A tryptophan sits in a loop near the end of the target chain, with a histidine, an aspartate and a phenylalanine close by. That loop and a neighbouring helix make up most of the site on this DUF2509 domain-containing protein from Siccibacter. The binder is a helical miniprotein of 84 residues.

Target sequence: MNRVTGFSTIGMAMMLLLPGTLMLGSLQRQLSAHGFAVASESHAIRAFAQAEAALAWATYQRWQPDDQWQCRAAENGPGRACLRRTEKYRVMLAGQSGAEGNAITLWQAAILENGSVSATSHGWSDFCPFREVGKCTLP

Starting binder: GEEELKEFLLEKLEEIKEEVSKLGKAGIALKQSIKRLIRKIEEGYTLENIEINLFGLKENAKNGKIKKEFQALVERIEEYKASQ

Backbone model:
């Protein structure tokens, strides 16, 4: 009559090792997923900061806008700023993060006088501020 | 009034932010935009500006439940404006 109980030392050890290895694998996946999530969030924060810096830089520049987007590399970071005229004395600024992967674009309405721009207090947007979405296509 | 509406918006945006946090990588950019909108509301931005950003959040939300939640907030602002 064969014993099927696994009272042997090898059988006992295998019963203990299987749950342990499964738990270890699950923990490693959770740690890896958590690390990736943290890294991705840091990248998004840096991209927002780069876009904001580009917008700020653009407000210190002189521009001669027309009805098309004009873009310049920001001198204070890896992003770029773009500007187009929306009305006689109004422009839209776009600040775009450095383009490694998924760039972030922020938008700021501004007043233009004699080539100088001033951000309006209610002009900021995380998203395309035009109803015609094609107007937000940057070159 | 408007202060009551803003308090409602802030409460709902915090709830949506937590829901978006559960989407992992797909929700990271949206979560940051929600956090920025919450800050703008607390700083006293106009309802018009807030509504533009809510509409943009709705258009960029890929999860159907999240999209409907943003749409409900847009409609709440429109209802308030119509009552003025």
């Amino acid at each position: 009559m064969n014993r099927v109980t696994g009272f042997s030392t090898i059988g006992m050890a295998m019963m203990l090792l299987l749950p342990g290895t499964l738990m270890l694998g699950s923990l490693q996946r959770q740690l890896s997923a958590h690390g990736f999530a943290v890294a991705s969030e840091s990248h998004a924060i840096r991209a927002f900061a780069q876009a904001e810096a580009a917008l700020a830089w653009a407000t210190y520049q002189r521009w001669q806008p027309d009805d098309q987007w004009q873009c310049r590399a920001a001198e204070n970071g890896p992003g770029r700023a773009c500007l187009r005229r929306t009305e006689k004395y109004r422009v839209m600024l776009a600040g775009q993060s450095g383009a490694e992967g998924n760039a972030i674009t922020l938008w700021q309405a501004a007043i233009l006088e004699n080539g100088s721009v001033s951000a309006t207090s209610h002009g900021w947007s995380d998203f395309c501020p035009f109803r015609e979405v094609g107007k937000c296509t940057l070159p | 009034g408007e202060e009551e509406l803003k308090e409602f918006l802030l409460e709902k945006l915090e709830e949506i932010k937590e829901e978006v946090s559960k989407l992992g990588k797909a929700g990271i950019a949206l979560k940051q935009s929600i956090k920025r909108l919450i800050r703008k509301i607390e700083e006293g931005y106009t309802l018009e500006n807030i509504e533009i950003n809510l509409f943009g959040l709705k258009e960029n939300a890929k999860n159907g439940k999240i999209k409907k939640e943003f749409q409900a907030l847009v409609e709440r602002i429109e209802e308030y404006k119509a009552s003025q």

Every structure and every change in binding here is computed, not measured. At the start, the binder's second helix runs from Ser40 and Glu41 of the target past Phe48 to the loop bearing Trp124, Asp126 and Phe127. Its third helix also meets that loop. Each variant is compared with its parent, the best design up to that point.

Where binder Thr46 is changed to Ser, predicted affinity is preserved. This loop threonine only grazes the target's His122, and serine makes no lasting contact. The pose shifts, bringing binder Ala29 against target Phe36, but the parent stays.

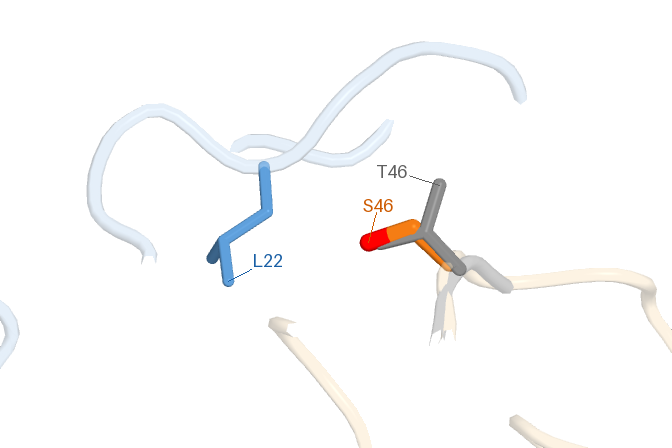
Thr46 to Ser near target Leu22, with the old binder laid onto the new pose; in the close-ups the old side chain is gray, the new one orange and the target blue. Only one of the repeated predictions is pictured each time, with dashes for its possible hydrogen bonds; the description keeps to bonds found in a majority of the models.

Carrying Lys25 to Met and Lys40 to Pro, the binder is predicted to hold the target more weakly than its parent does. No reliable pose emerges. In the parent, Lys25 brushes the target's Ser40 and Lys40 lies against its Trp124. Proline lacks the amide hydrogen a helix needs and may distort the second helix, though the edits cannot be separated. Both are dropped.

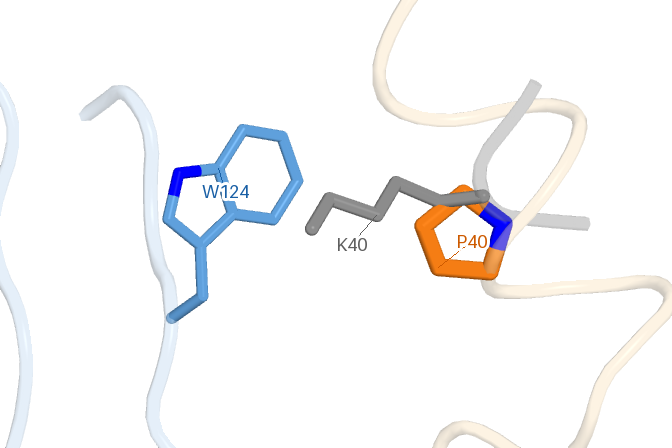
Lys40 to Pro, with target Trp124.

Against the parent, Tyr45 to Gln likely wins on binding by a wide margin. The tyrosine, in the loop between the second and third helices, hardly reaches the target's Trp124. Glutamine rests against that ring and hydrogen bonds to target His122, while binder Leu37 moves onto Trp124 and Arg36 leaves it for target Leu106. A slim side chain with a polar tip seems to suit both rings. This variant becomes the parent.

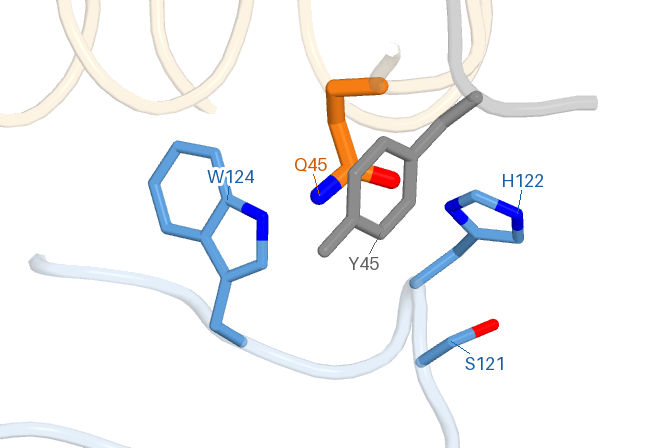
Tyr45 to Gln, with target Ser121, His122 and Trp124.

For Asn60 to Phe with Lys62 to Arg, the computed verdict is strongly unfavorable. Binder Asn60 lies against the target's Phe127, whereas Lys62 has no persistent contact. A second phenyl ring may crowd Phe127, but the variant cannot be placed with confidence, so that remains a guess. Neither edit is kept.

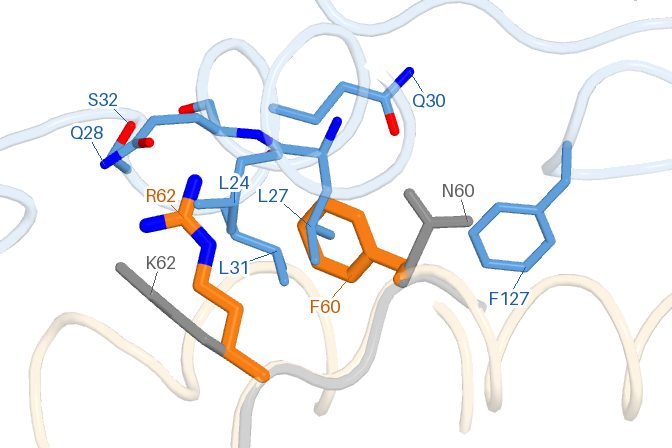
Asn60 to Phe and Lys62 to Arg, laid onto the earlier pose, with target residues including Leu27, Leu31 and Phe127.

Where Ala26 to Leu and Asn53 to Thr are made, predicted affinity falls steeply. Again there is no trustworthy pose. Binder Ala26 has no regular partner, but Asn53 touches the target's Trp124 and hydrogen bonds to the backbone of Asp126. Threonine is shorter and has no side-chain amide, making it the likelier cause, although this pair cannot prove it. The parent stands.

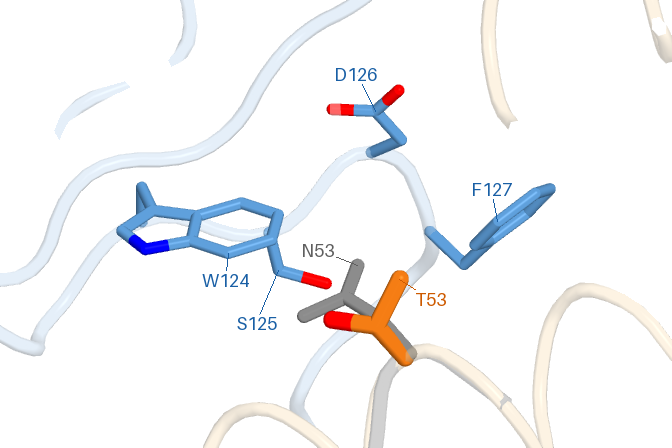
Asn53 to Thr, laid onto the earlier pose, with target Trp124, Ser125, Asp126 and Phe127.

Carrying Ile66 to Val, the binder matches its parent in modelled binding. Neither side chain, on the fourth helix, engages the target. The pose moves and binder Gln45 finds a hydrogen bond to the backbone of target Ser121, to no evident advantage. Isoleucine stays.

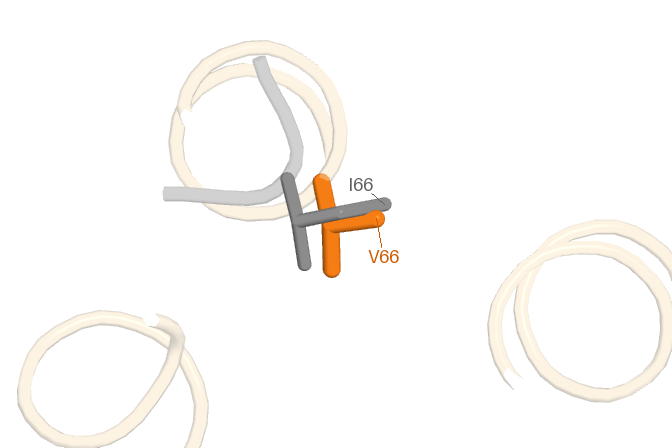
Ile66 to Val, with no target residue close enough to draw.

Against the parent, Gln32 to Ile with Arg39 to Glu is predicted to bind far better. Both lie on the second helix. Gln32 hydrogen bonds to the target's Glu41 and touches Ala44 and Phe48; isoleucine gives up the bond and spans Ala44, Ile45 and Phe48. Glu39 loses the arginine's salt bridge to target Glu52 and finds no replacement. Covering a hydrophobic patch with a hydrophobic side chain is the natural explanation, but neither edit is tested alone. Both go forward.

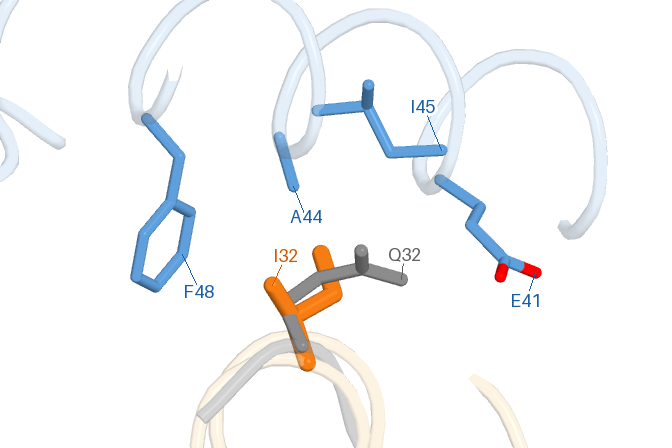
Gln32 to Ile, with target Glu41, Ala44, Ile45 and Phe48.

Looking at Lys40 to Met, the predicted effect on binding is very unfavorable. Methionine still touches the target's Trp124, and binder Arg36 returns to it, but Leu37, Gln45 and Asn53 all come away from the ring. Lysine can offer a tryptophan both an aliphatic stem and a positive charge, and perhaps that combination holds the surrounding cluster in register. Lysine is retained.

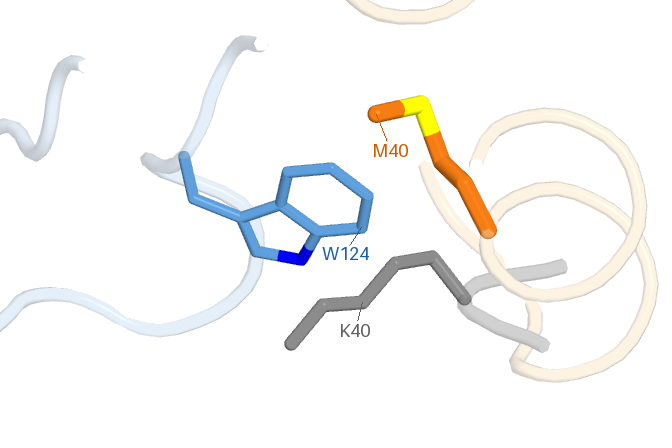
Lys40 to Met, with target Trp124.

Where Ile28 to Phe and Gly56 to Asn are made, modelled affinity drops sharply. Phe28 meets the target's Ser40 and Glu41 just as isoleucine does, and Asn56, on the third helix, presses against target Phe127, which glycine only skims. The pose shifts, taking binder Gln45 off Trp124 and breaking the bond from Asn53 to the Asp126 backbone. Added bulk at either position could be responsible, and both edits are discarded.

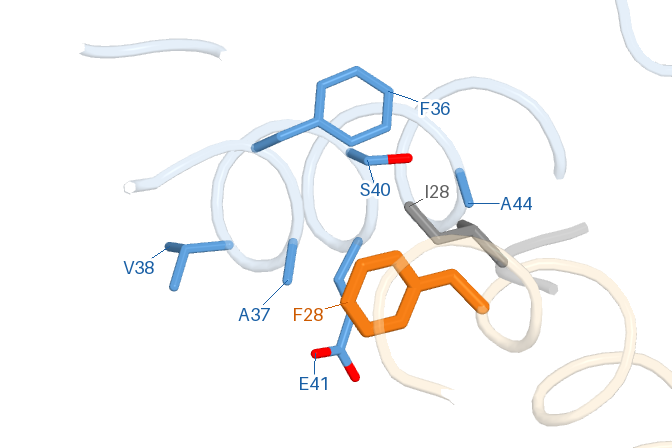
Ile28 to Phe, with target residues including Phe36, Ser40 and Glu41.

Carrying Ser33 to Tyr, the binder is expected to bind more strongly than its parent. Serine, on the second helix, hydrogen bonds to the target's Asp126 and touches Phe127. Tyrosine loses that bond but lies against both residues and reaches target Phe48 as well. Bridging the target's helix and loop with an aromatic ring apparently outweighs the polar contact. This is the new parent.

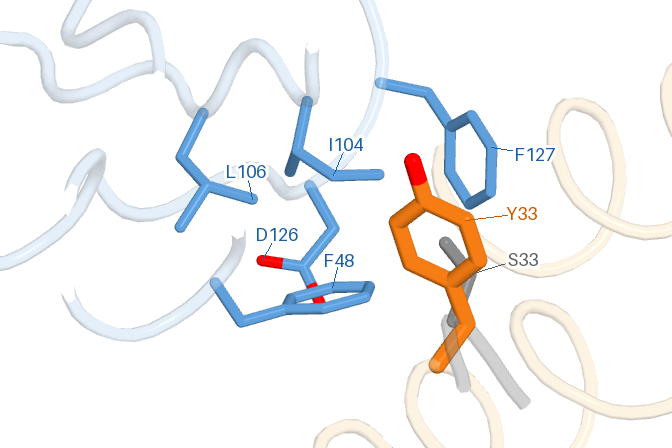
Ser33 to Tyr, with target Phe48, Ile104, Leu106, Asp126 and Phe127.

Against the parent, Leu37 to Met likely ties on binding. Either side chain rests on the target's Trp124, which suggests that this position needs a medium-sized hydrophobic group more than an exact shape. Leucine remains.

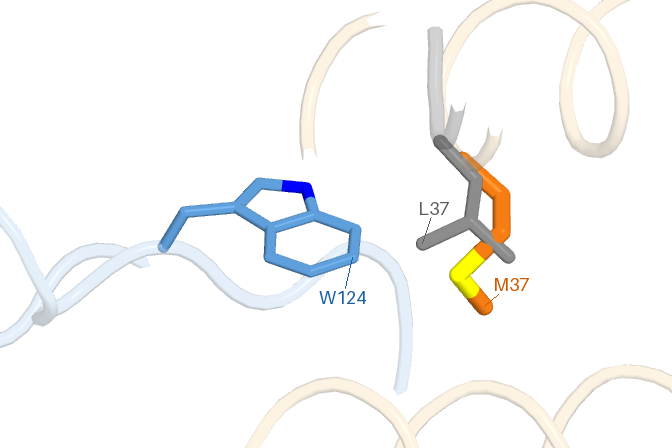
Leu37 to Met, with target Trp124.

For Lys25 to Tyr with Ile28 to Val, the computed verdict is neutral. The shorter Val28 keeps the target's Glu41 but lets go of Ser40, which Tyr25 now reaches. The changes may offset each other, or this edge of the site may matter little. The parent is unchanged.

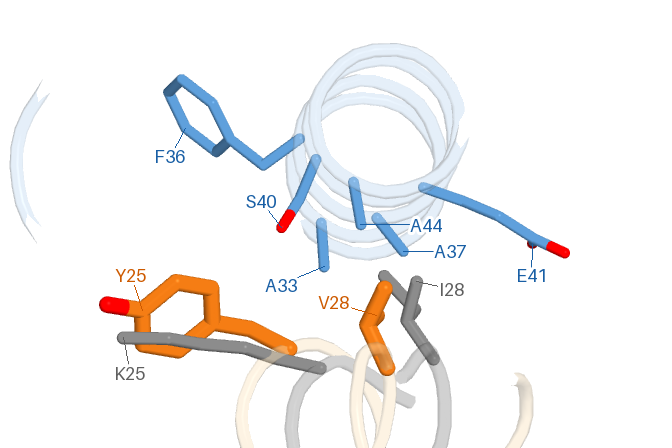
Lys25 to Tyr and Ile28 to Val, with target residues including Phe36, Ser40 and Glu41.

Where Gln45 is changed to Leu, predicted affinity plunges. Leucine still touches the target's Trp124 but cannot hydrogen bond to His122 and no longer contacts it. Binder Thr46 also leaves His122, and Asn49 loses both its contact with Trp124 and its bond to that residue's backbone. The glutamine amide appears to anchor its neighbours as well as itself, and it stays.

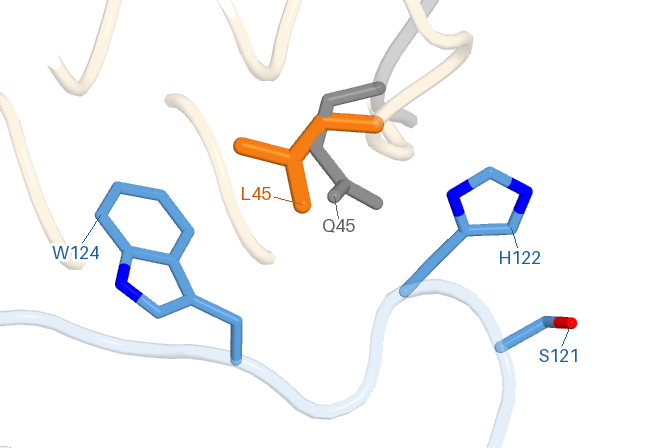
Gln45 to Leu, with target Ser121, His122 and Trp124.

Carrying Ile28 to Arg and Ile32 to Phe, the binder is modelled as much weaker than its parent. Arg28 touches the target's Ser40 and Glu41 without forming a salt bridge. Phe32 keeps Ala44, Ile45 and Phe48 and adds Glu41, and the pose shifts. The contacts alone do not explain the loss, though larger side chains may seat the helix less well. Both isoleucines are kept.

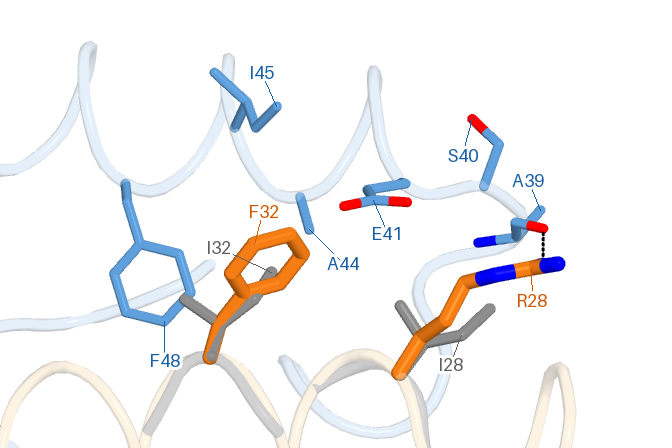
Ile28 to Arg and Ile32 to Phe, with the old binder laid onto the new pose and target residues including Glu41, Ile45 and Phe48.

Against the parent, Lys25 to Glu with Gly44 to Arg is a predicted tie. Glu25 picks up the target's Phe36, while the loop arginine skims His122 much as glycine does. In the shifted pose, binder Gln45 gains a hydrogen bond to the Ser121 backbone and Asn53 loses one to Ser125. Neither edit is adopted.

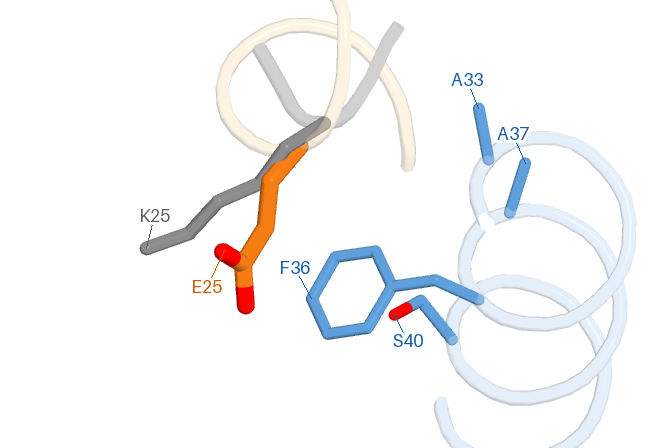
Lys25 to Glu, with target Ala33, Phe36, Ala37 and Ser40.

Looking at Gln45 to Met, the predicted verdict is unfavorable. Methionine has roughly glutamine's reach and keeps the target's Trp124, but it loses His122, and binder Asn49 again loses its bond to the Trp124 backbone. The pose shifts and new contacts appear, including a salt bridge from binder Lys40 to target Asp126, which may be why the loss is milder than with leucine. Glutamine remains.

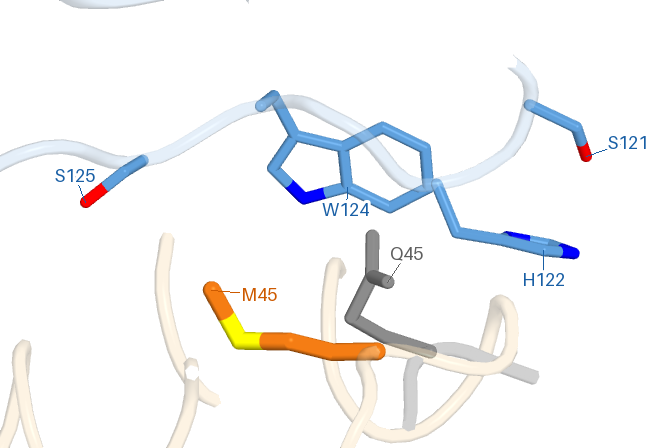
Gln45 to Met, with target Ser121, His122, Trp124 and Ser125.

Where Leu57 is changed to Val, computed affinity falls a long way. Valine, on the third helix, still touches the target's Phe127, but the pose moves and the hydrogen bonds from binder Gln45 to His122 and from Asn49 to the Trp124 backbone disappear. Presumably the binder resettles to bring the shorter side chain onto the ring, at a cost further along the loop. Leucine stays.

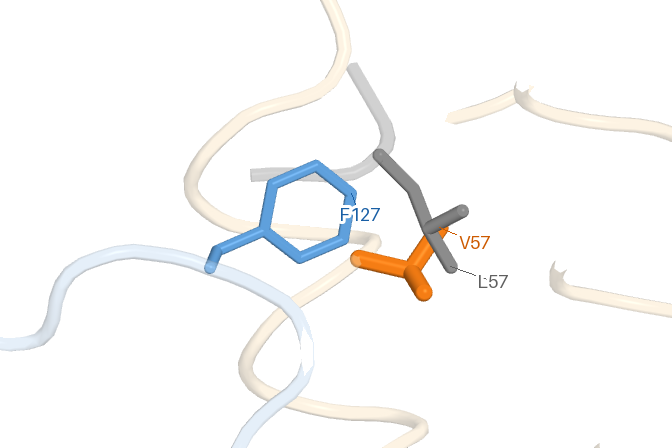
Leu57 to Val, with target Phe127.

Carrying Asn53 to Ser, the binder is predicted to bind far more weakly than its parent. Asparagine lies against the target's Trp124 and Phe127 and hydrogen bonds to Ser125 and the Asp126 backbone; serine only brushes Phe127. As the pose shifts, binder Leu37 and Gln45 leave Trp124 and the bond to His122 breaks. Together with the threonine variant, this suggests that a short hydroxyl side chain cannot replace the amide. The edit is dropped.

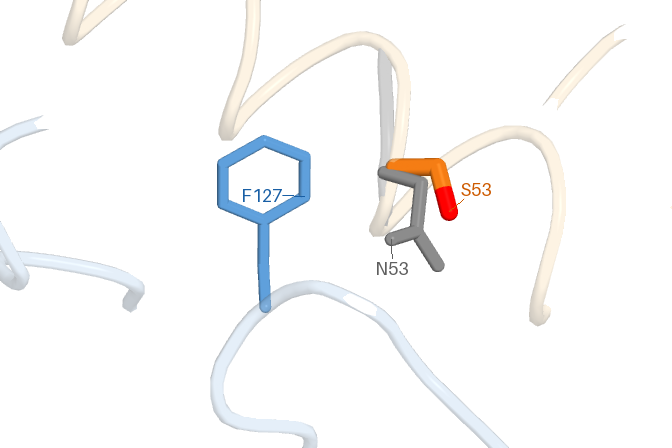
Asn53 to Ser, with the old binder laid onto the new pose and target Phe127.

The best design overall carries Gln32 to Ile, Ser33 to Tyr, Arg39 to Glu and Tyr45 to Gln. Its interface is modelled with confidence, and it is predicted to bind far better than the starting design.

Final binder: GEEELKEFLLEKLEEIKEEVSKLGKAGIALKIYIKRLIEKIEEGQTLENIEINLFGLKENAKNGKIKKEFQALVERIEEYKASQ

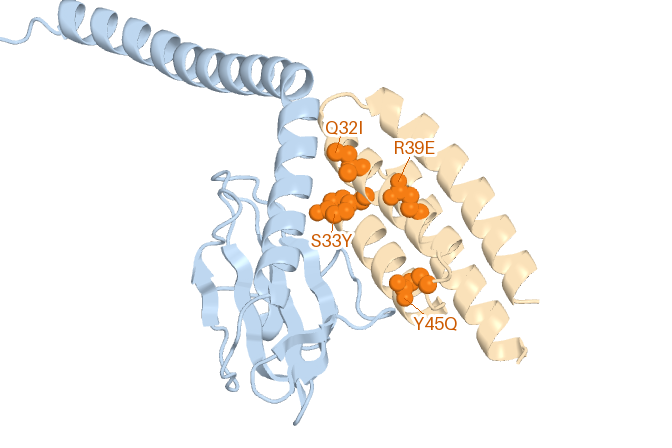
The final complex, with the target pale blue, the binder pale orange and the side chains that differ from the start as orange spheres.

Along the target's loop, the predictions favor amides that hydrogen bond while lying against the rings: binder Gln45 at His122, Asn49 at the backbone of His122 and Trp124, and Asn53 at Ser125 and the Asp126 backbone. Around target Trp124 they favor lysine at binder position 40 and leucine or methionine at 37, and against Phe127 the full length of Leu57.

On the target's helix, they favor Ile32 over Ala44, Ile45 and Phe48, a preference seen only alongside Glu39, and Tyr33 linking Phe48 to Phe127. Binder Lys31 forms a salt bridge with target Glu41, and Arg36 with Glu52 and Asp126, although neither is varied. Binder positions 25, 44, 46 and 66 appear tolerant of the changes tried.

The predictions argue against hydrophobic replacements for Gln45, removing the charge at 40, and shortening 53 or 57. Extra bulk at 28, 32, 56 or 60 is also suspect, though it is tried only in paired edits. Above all, they favor keeping the network around target His122 and Trp124 intact, since an edit can retain its own contact and still pull its neighbours off that loop.